Target, a DUF2190 family protein from Sporomusaceae: MAKEFTFMQDDRSIDYTATADIVVGQVIPLGKICGIALTNIANGATGAVLLEGIGTCPSATGVNWGIGDELFWDDTANKITNVSTSNTHIGYAMNVKATADTTATVLLNY

Starting binder, an 89-residue minibinder: SEEKEEFKKMYDSFRNGDREEKKKIIRKLFKFIKKLRKKFTPEEREEMSEAVKEFLKRRFEEGGKRKEIDDLINEMIEMQFEMILRFLD

In silico complex, binder last:
Amino acid sequence: MAKEFTFMQDDRSIDYTATADIVVGQVIPLGKICGIALTNIANGATGAVLLEGIGTCPSATGVNWGIGDELFWDDTANKITNVSTSNTHIGYAMNVKATADTTATVLLNY
Amino acid sequence: SEEKEEFKKMYDSFRNGDREEKKKIIRKLFKFIKKLRKKFTPEEREEMSEAVKEFLKRRFEEGGKRKEIDDLINEMIEMQFEMILRFLD
Repeated sequence: MAKEFTFMQDDRSIDYTATADIVVGQVIPLGKICGIALTNIANGATGAVLLEGIGTCPSATGVNWGIGDELFWDDTANKITNVSTSNTHIGYAMNVKATADTTATVLLNY
Repeated sequence: SEEKEEFKKMYDSFRNGDREEKKKIIRKLFKFIKKLRKKFTPEEREEMSEAVKEFLKRRFEEGGKRKEIDDLINEMIEMQFEMILRFLD
């Protein structure tokens, strides 16, 4: 899976025990929020997961949004969206996202 | 204007607040931007978006330096406050 959070700065993480193989940069739904894997984490192993930060993620096409809009992770499509239904809160938009843009900058869980 | 004075108070509170207060104010800033989005010209909205992109690009090019994530975020938010204050003039 080639989906990734592009890390810009790291300061807030937890130890997370994986229930499947996880690759670095993977967005992990944690219930009400998402975390970002900071390392590859083998199934059953424990690794660091980022809870707050800023970076870029793949984004849905066909939608647009503005700075400050609440964003959600679509774990089926592995992309950021502005649609909350069945998706997990990931943060707030840090730039204007045009309909054709394939990436977006998110303020993670702030 | 009344909007500008309310916004100045929000910015002052941001600069003076502790970490938890700053986070609350960031959320208020985003709600404020969303409510006032149509008052900004397309040129002003694009300027703000490009400023964020350039800020992040510059900080990423400094990549070997460790910076606190809070400091990076606070600098970016202050830039947004200052730009919006100018737009409200």

The site spans strands and loops of the target. Its nonpolar surface includes Ile54, Ile67, Tyr92, Met94, Val96, Leu107 and the terminal Tyr110, and its charged groups include Arg12, Glu52 and Asp69. The starting binder meets this surface with helices 2, 3 and 4. All structures and binding outcomes here are computed, and none is measured. Each candidate carries a substitution in the binder and is compared with the best design so far, initially the starting sequence.

## Candidate 1: position 68

In the p.Glu68Asp variant, the binder's predicted hold on the target is essentially unchanged. Binder Glu68, in helix 4, lies close to the like-charged target Asp11. The shorter aspartate keeps the negative charge but makes no steady target contact. Any repulsion it relieves appears to be minor, and the substitution is not kept.

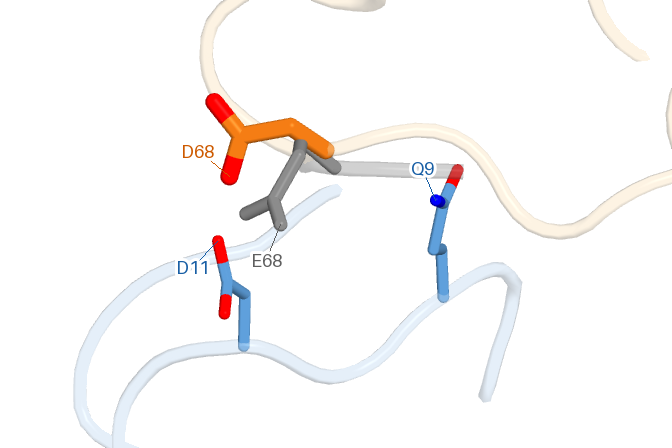
Close-up of p.Glu68Asp with target Gln9 and Asp11, showing the old side chain in gray, the new one in orange and target residues in blue. The close-ups each come from a single predicted structure, whose polar contacts are dashed; the text follows the consensus of the predictions, so the two can differ.

## Candidate 2: position 27

Carrying p.Arg27Leu, the binder is predicted to bind the target about as before. Binder Arg27, in helix 2, hydrogen-bonds to the backbone of target Tyr110. Leucine cannot form that bond and instead rests against target Tyr92 and Tyr110, while binder Lys34 gains contact with target Gly68. The added packing may offset the lost polar interaction. The design retains Arg27.

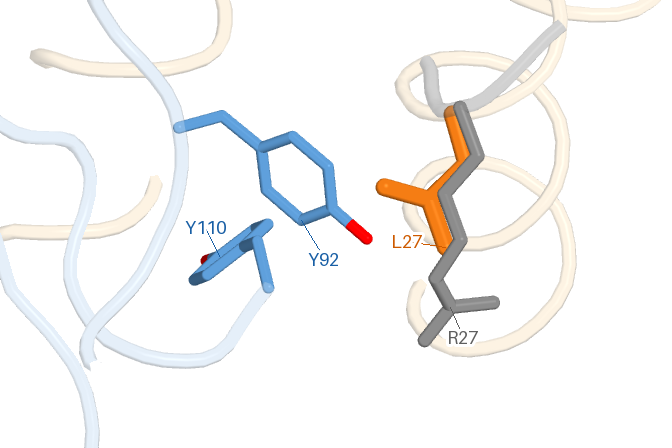
Position 27 in p.Arg27Leu, with target Tyr92 and Tyr110.

## Candidate 3: position 68

The binder is modified through p.Glu68Thr, and its computed affinity holds steady. Threonine removes the negative charge near target Asp11 and forms no lasting contact of its own. Elsewhere, binder Ile73 picks up target Gly53. Since neither shortening nor neutralizing residue 68 matters, the nearby like charges seem to cost little. Glu68 stays.

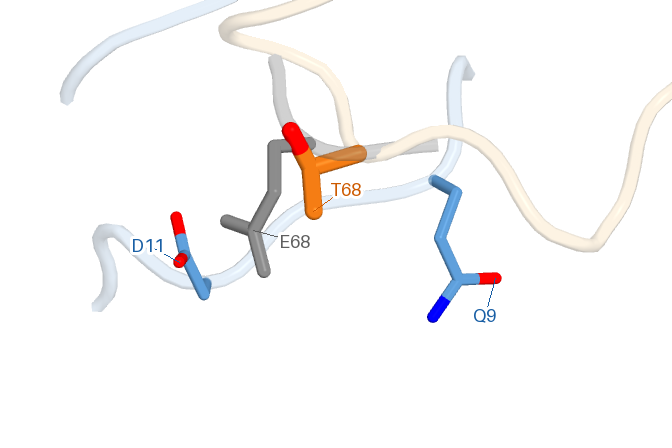
The p.Glu68Thr substitution beside target Gln9 and Asp11.

## Candidate 4: position 19

With p.Arg19Lys, the modelled interaction is largely undisturbed. Binder Arg19, in helix 2, forms a salt bridge with target Glu52 while sitting near the positive target Arg12. Lysine preserves the bridge and no longer approaches Arg12. Either basic side chain apparently serves here, and the substitution is not carried forward.

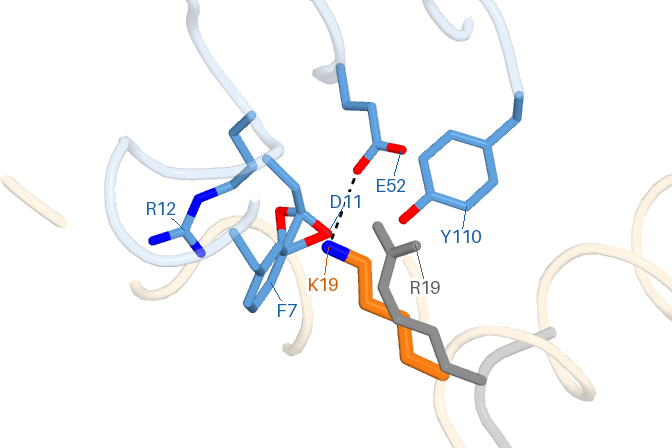
Close-up of p.Arg19Lys with target Phe7, Asp11, Arg12, Glu52 and Tyr110.

## Candidate 5: position 60

For this binder, p.Phe60Tyr is predicted to be binding-neutral. Binder Phe60, in helix 3, only grazes target Phe7. Tyrosine adds a hydroxyl to the ring but finds no consistent partner on the target, as might be expected at the margin of an interface. Phe60 remains in place.

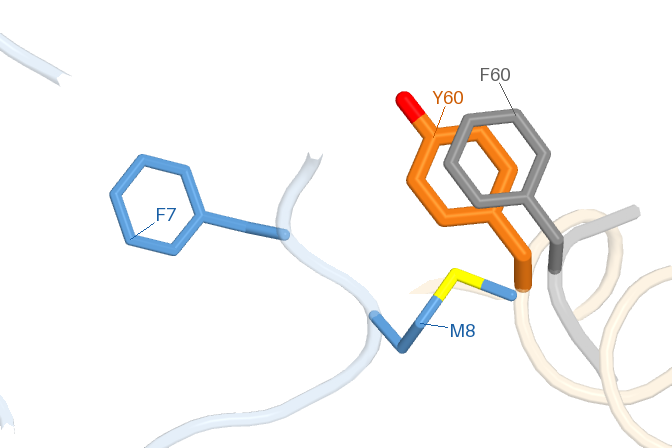
Position 60 in p.Phe60Tyr, with target Phe7 and Met8.

## Candidate 6: position 48

Introduced into the best design so far, p.Met48Tyr does not appreciably alter predicted binding. Both methionine and tyrosine at this helix 3 position lie against target Ile67, but the surrounding contacts rearrange. Binder Val52 trades target Met94 for Ile67 and Asn95, binder Ser49 loses its hydrogen bond to the target Val96 backbone, and binder Leu56 leaves target Ile54. The ring seems to be accommodated without net benefit, and it is not adopted.

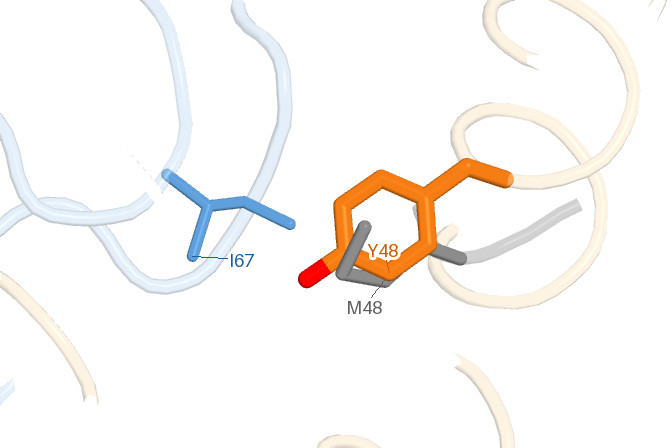
The p.Met48Tyr substitution beside target Ile67.

## Candidate 7: position 69

In the p.Ile69Phe variant, the binder's predicted hold on the target is stronger. Binder Ile69, in helix 4, contacts target Gln9 and Gly53. Phenylalanine gives up Gln9, keeps Gly53 and reaches target Ile54 and Tyr110.

Glycine has no side chain, which can leave room for a flat ring to lie close to the backbone, and Ile54 and Tyr110 offer hydrophobic and aromatic surface. This packing probably outweighs two accompanying losses: the hydrogen bond from binder Asp70 to target Tyr110, and the contact between binder Ile73 and target Leu107. The variant becomes the best design so far.

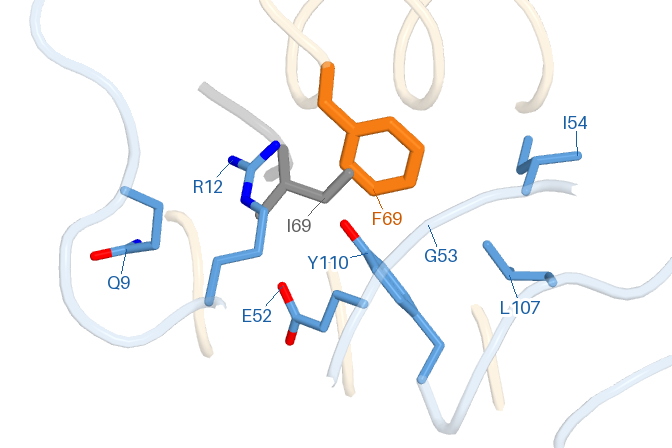
Close-up of p.Ile69Phe with target Gln9, Arg12, Glu52, Gly53, Ile54, Leu107 and Tyr110.

## Candidate 8: position 53

Carrying p.Lys53Gln, the binder is predicted to bind the target much more readily. Binder Lys53, in helix 3, makes only glancing contact with target Asn95. Glutamine settles against Asn95 and hydrogen-bonds to both the target Met94 backbone and target Thr105. Binder Ser49, one helical turn away, also gains contact with Asn95.

The glutamine amide can donate and accept hydrogen bonds, whereas the charged tip of lysine can only donate and is costly to remove from water. The amide therefore seems better matched to this uncharged, polar patch. The best design so far now carries p.Ile69Phe/p.Lys53Gln.

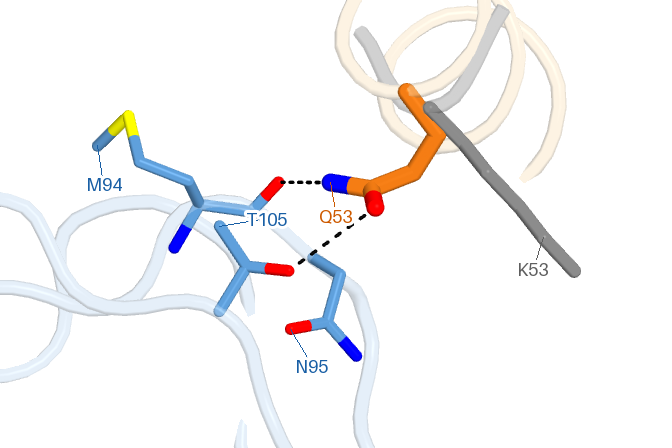
Position 53 in p.Lys53Gln, with target Met94, Asn95 and Thr105.

## Candidate 9: position 26

The binder is modified through p.Ile26Trp, and its computed affinity falls sharply. Binder Ile26, in helix 2, sits against target Tyr110. Tryptophan keeps that contact and extends to target Leu107, but binder Met48 separates from target Ile67 and binder Met76 from target Ile54. These losses on other helices suggest that the bulky indole changes how the whole binder sits. The substitution is discarded.

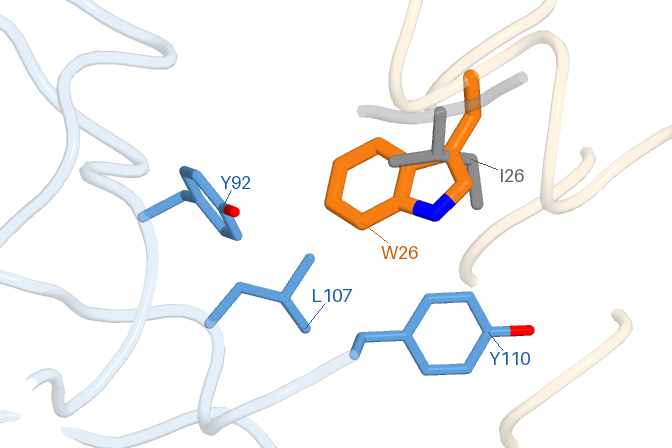
The p.Ile26Trp substitution among target Tyr92, Leu107 and Tyr110.

## Candidate 10: position 18

With p.Asp18Asn, the modelled interaction is essentially undisturbed. Residue 18 lies in a binder loop, and neither aspartate nor asparagine engages the target in any sustained way. Removing a charge away from the contact surface appears to matter little. Asp18 is retained.

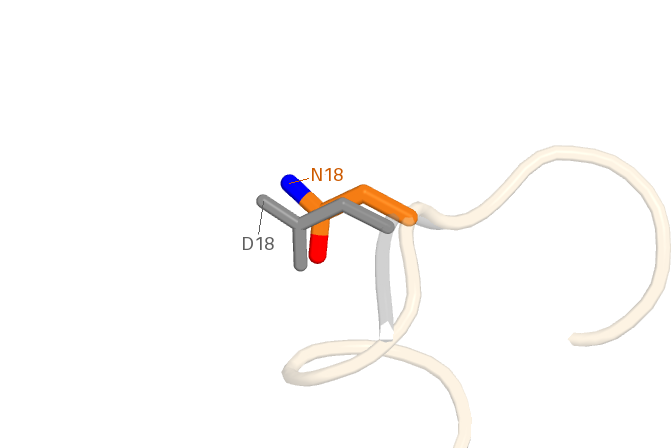
Close-up of p.Asp18Asn, with no target residue near enough to be drawn.

## Candidate 11: position 26

For this binder, p.Ile26Thr is neutral for predicted binding. Threonine is smaller and more polar than isoleucine, but it shares the branched shape and still contacts target Tyr110. Together with the tryptophan result, this suggests that compact size matters more at position 26 than maximal hydrophobic contact. The best design so far keeps Ile26.

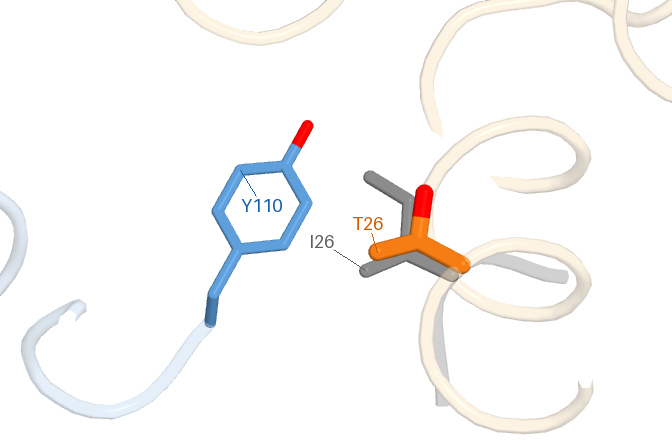
Position 26 in p.Ile26Thr, with target Tyr110.

## Candidate 12: position 37

Introduced into the best design so far, p.Arg37Lys severely impairs predicted binding. Binder Arg37, in helix 2, lies against target Gly66, hydrogen-bonds to the target Ile67 backbone and forms a salt bridge with target Asp69. Lysine preserves only the salt bridge. Positive charge alone therefore seems insufficient: the broad, planar guanidinium of arginine can engage the loop backbone and the carboxylate together. Arg37 stays.

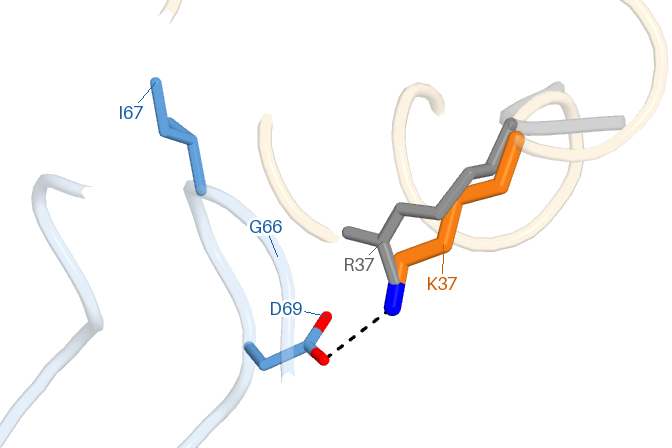
The p.Arg37Lys substitution beside target Gly66, Ile67 and Asp69.

## Candidate 13: position 49

In the p.Ser49Glu variant, the binder's predicted hold on the target is far weaker. Binder Ser49, in helix 3, fits against target Asn95 and Val96 and hydrogen-bonds to the Val96 backbone. Glutamate loses that bond and the Asn95 contact, placing a charged side chain against the nonpolar target Ile67 and Val96.

Although binder Lys34 gains contact with target Asp69, binder Gln53 loses its bond to target Thr105, and binder Met48 and Met76 lose target Ile67 and Ile54, respectively. Added length and charge probably both disrupt a close fit. The substitution is not kept.

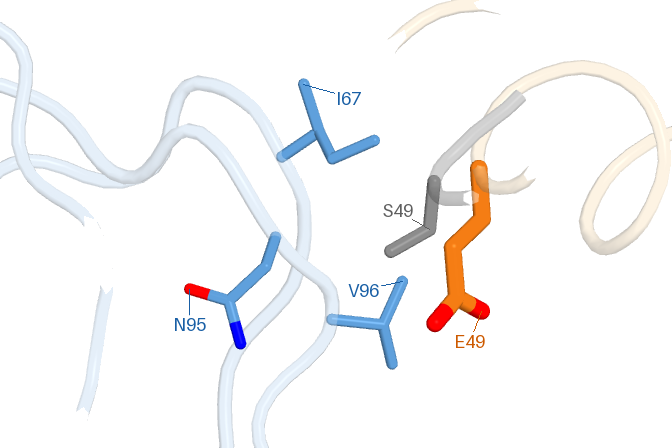
Close-up of p.Ser49Glu with target Ile67, Asn95 and Val96.

## Candidate 14: position 33

Carrying p.Ile33Asp, the binder is predicted to bind the target much less readily. At this helix 2 position, isoleucine and aspartate both merely brush target Ile67, so the direct contact does not explain the result. Binder Phe60 gains target Ile54, but binder Met48, Ser49 and Met76 lose target Ile67, Asn95 and Ile54, respectively. A carboxylate in a hydrophobic position may unsettle the packing of the binder's own helices. Ile33 is retained.

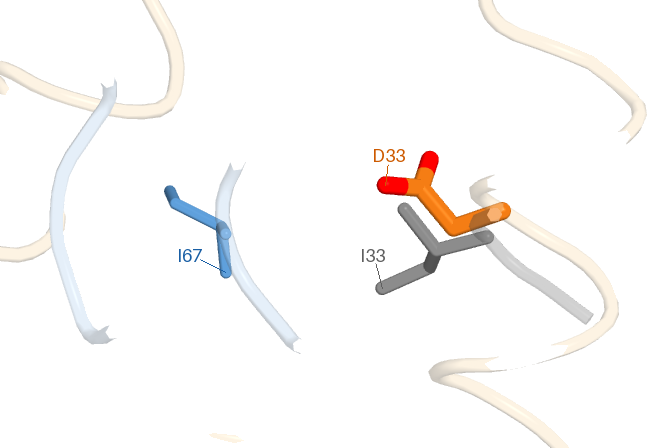
Position 33 in p.Ile33Asp, with target Ile67.

## Candidate 15: position 67

The binder is modified through p.Lys67His, and its computed affinity stays about level. In the best design so far, binder Lys67 in helix 4 scarcely reaches target Gln9, and histidine makes no persistent contact. Like neighboring position 68, this position appears peripheral. The substitution is not carried forward.

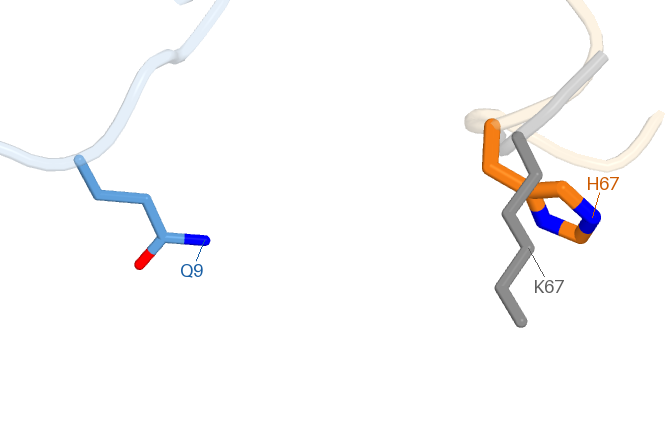
The p.Lys67His substitution beside target Gln9.

## Candidate 16: position 69

With p.Phe69Arg, the modelled interaction is heavily undermined. In the best design so far, binder Phe69 contacts target Arg12, Glu52, Gly53, Ile54 and Tyr110. Arginine only skims Glu52 and Gly53 and forms no salt bridge, despite the nearby acid. Binder Ile73 regains target Leu107, which does not compensate. The predicted order of phenylalanine, then isoleucine, then arginine, although drawn from different backgrounds, is consistent with a patch that rewards broad nonpolar coverage. Phe69 stays.

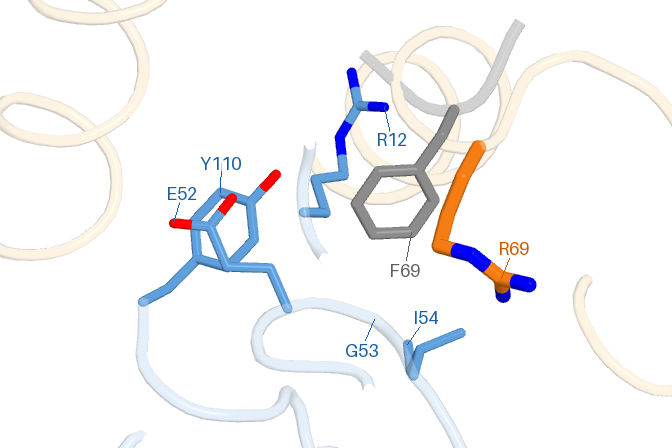
Close-up of p.Phe69Arg with target Arg12, Glu52, Gly53, Ile54 and Tyr110.

## Candidate 17: position 37

For this binder, p.Arg37Gln greatly hinders predicted binding. Glutamine is shorter than arginine and uncharged, and it maintains none of the contacts with target Gly66, Ile67 and Asp69. As with lysine, supplying only part of arginine's chemistry is not enough, which suggests that reach, charge and hydrogen-bond geometry are needed together. The design again keeps Arg37.

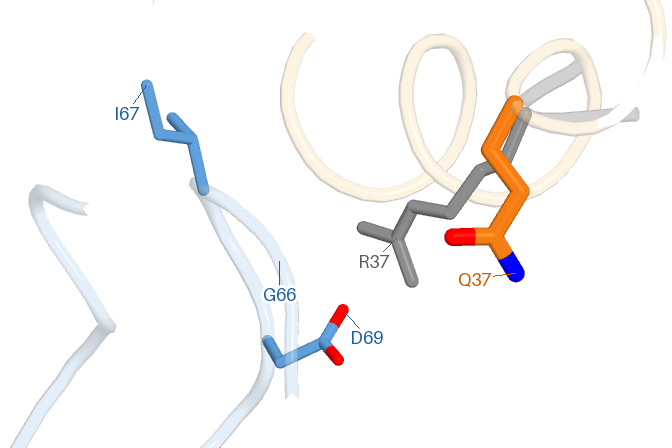
Position 37 in p.Arg37Gln, with target Gly66, Ile67 and Asp69.

## Candidate 18: position 27

Introduced into the best design so far, p.Arg27Trp markedly weakens predicted binding. Binder Arg27 here lies along target Tyr92 and hydrogen-bonds to the target Tyr110 backbone. Tryptophan retains only Tyr92, while binder Phe60 gains contact with target Met8.

Leucine also lacked the hydrogen bond and was tolerated in the starting design, so that loss alone is an unlikely explanation. Unlike leucine, the large, rigid indole does not pack against Tyr110, and it may fit poorly between the two tyrosines. The substitution is discarded.

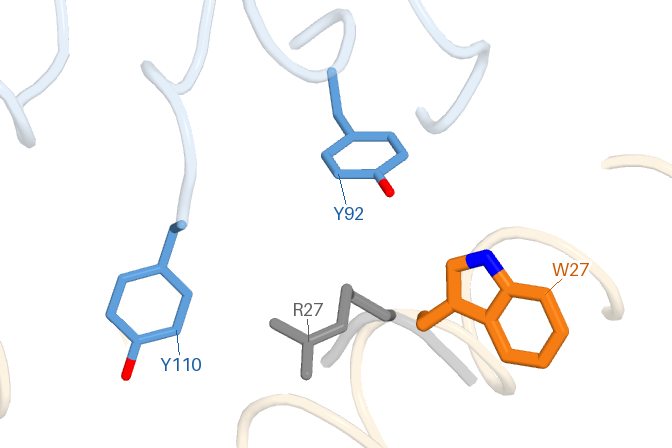
The p.Arg27Trp substitution beside target Tyr92 and Tyr110.

## Candidate 19: position 73

In the p.Ile73His variant, the binder's predicted hold on the target is much weaker. Binder Ile73, in helix 4, nestles against target Ile54 and Tyr110. The histidine variant yields no reliable model of the complex, so its contacts cannot be assigned. A polar ring may be poorly suited to this hydrophobic spot, but that explanation remains tentative. Ile73 is retained.

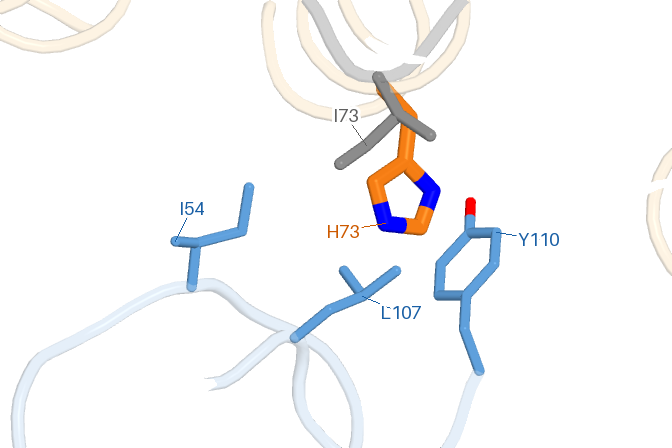
The p.Ile73His variant laid onto the earlier design's pose, with target Ile54, Leu107 and Tyr110.

## Final design and interface requirements

The best design overall is candidate 8, which carries p.Lys53Gln/p.Ile69Phe. It is predicted to bind far better than the starting design, and its interface is modelled with confidence.

Final binder: SEEKEEFKKMYDSFRNGDREEKKKIIRKLFKFIKKLRKKFTPEEREEMSEAVQEFLKRRFEEGGKRKEFDDLINEMIEMQFEMILRFLD

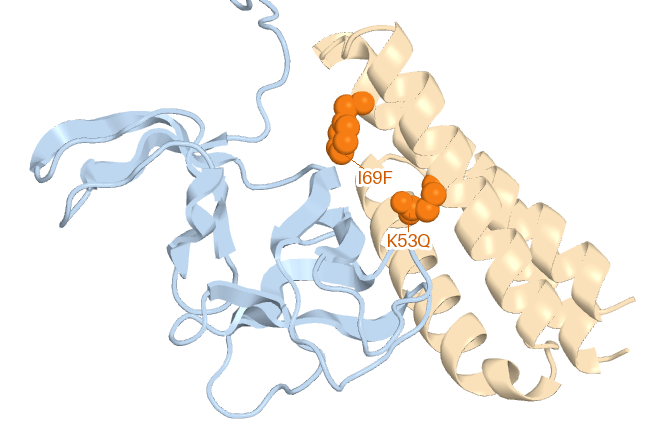
The whole final complex, with the target in pale blue, the binder in pale orange and the side chains changed by p.Lys53Gln/p.Ile69Phe as orange spheres.

The predictions favor a binder that covers the target's hydrophobic surface with well-fitted side chains. An aromatic ring at binder position 69 spans target Gly53, Ile54 and Tyr110, with an aliphatic residue at position 73 beside it. Binder Phe30 covers target Gly68, Tyr92, Met94 and Leu107, and binder Val52, Leu56 and Met76 extend the nonpolar contact, although none of these four was varied.

Around this surface, the predictions favor polar groups that reach the target backbone: glutamine at binder position 53 for target Met94 and the neighboring Thr105, a small serine at 49 for target Val96, and arginine at 37 for the target Gly66–Ile67 loop and Asp69. Either arginine or lysine at binder position 19 pairs with target Glu52. Binder positions 18, 60, 67 and 68 are indifferent to the substitutions tested, and position 48 accepts methionine or tyrosine.

The predictions argue against tryptophan at binder positions 26 and 27, where smaller residues are tolerated near target Tyr110. They also disfavor acidic residues at 33 and 49, arginine at 69, histidine at 73, and either lysine or glutamine in place of binder Arg37.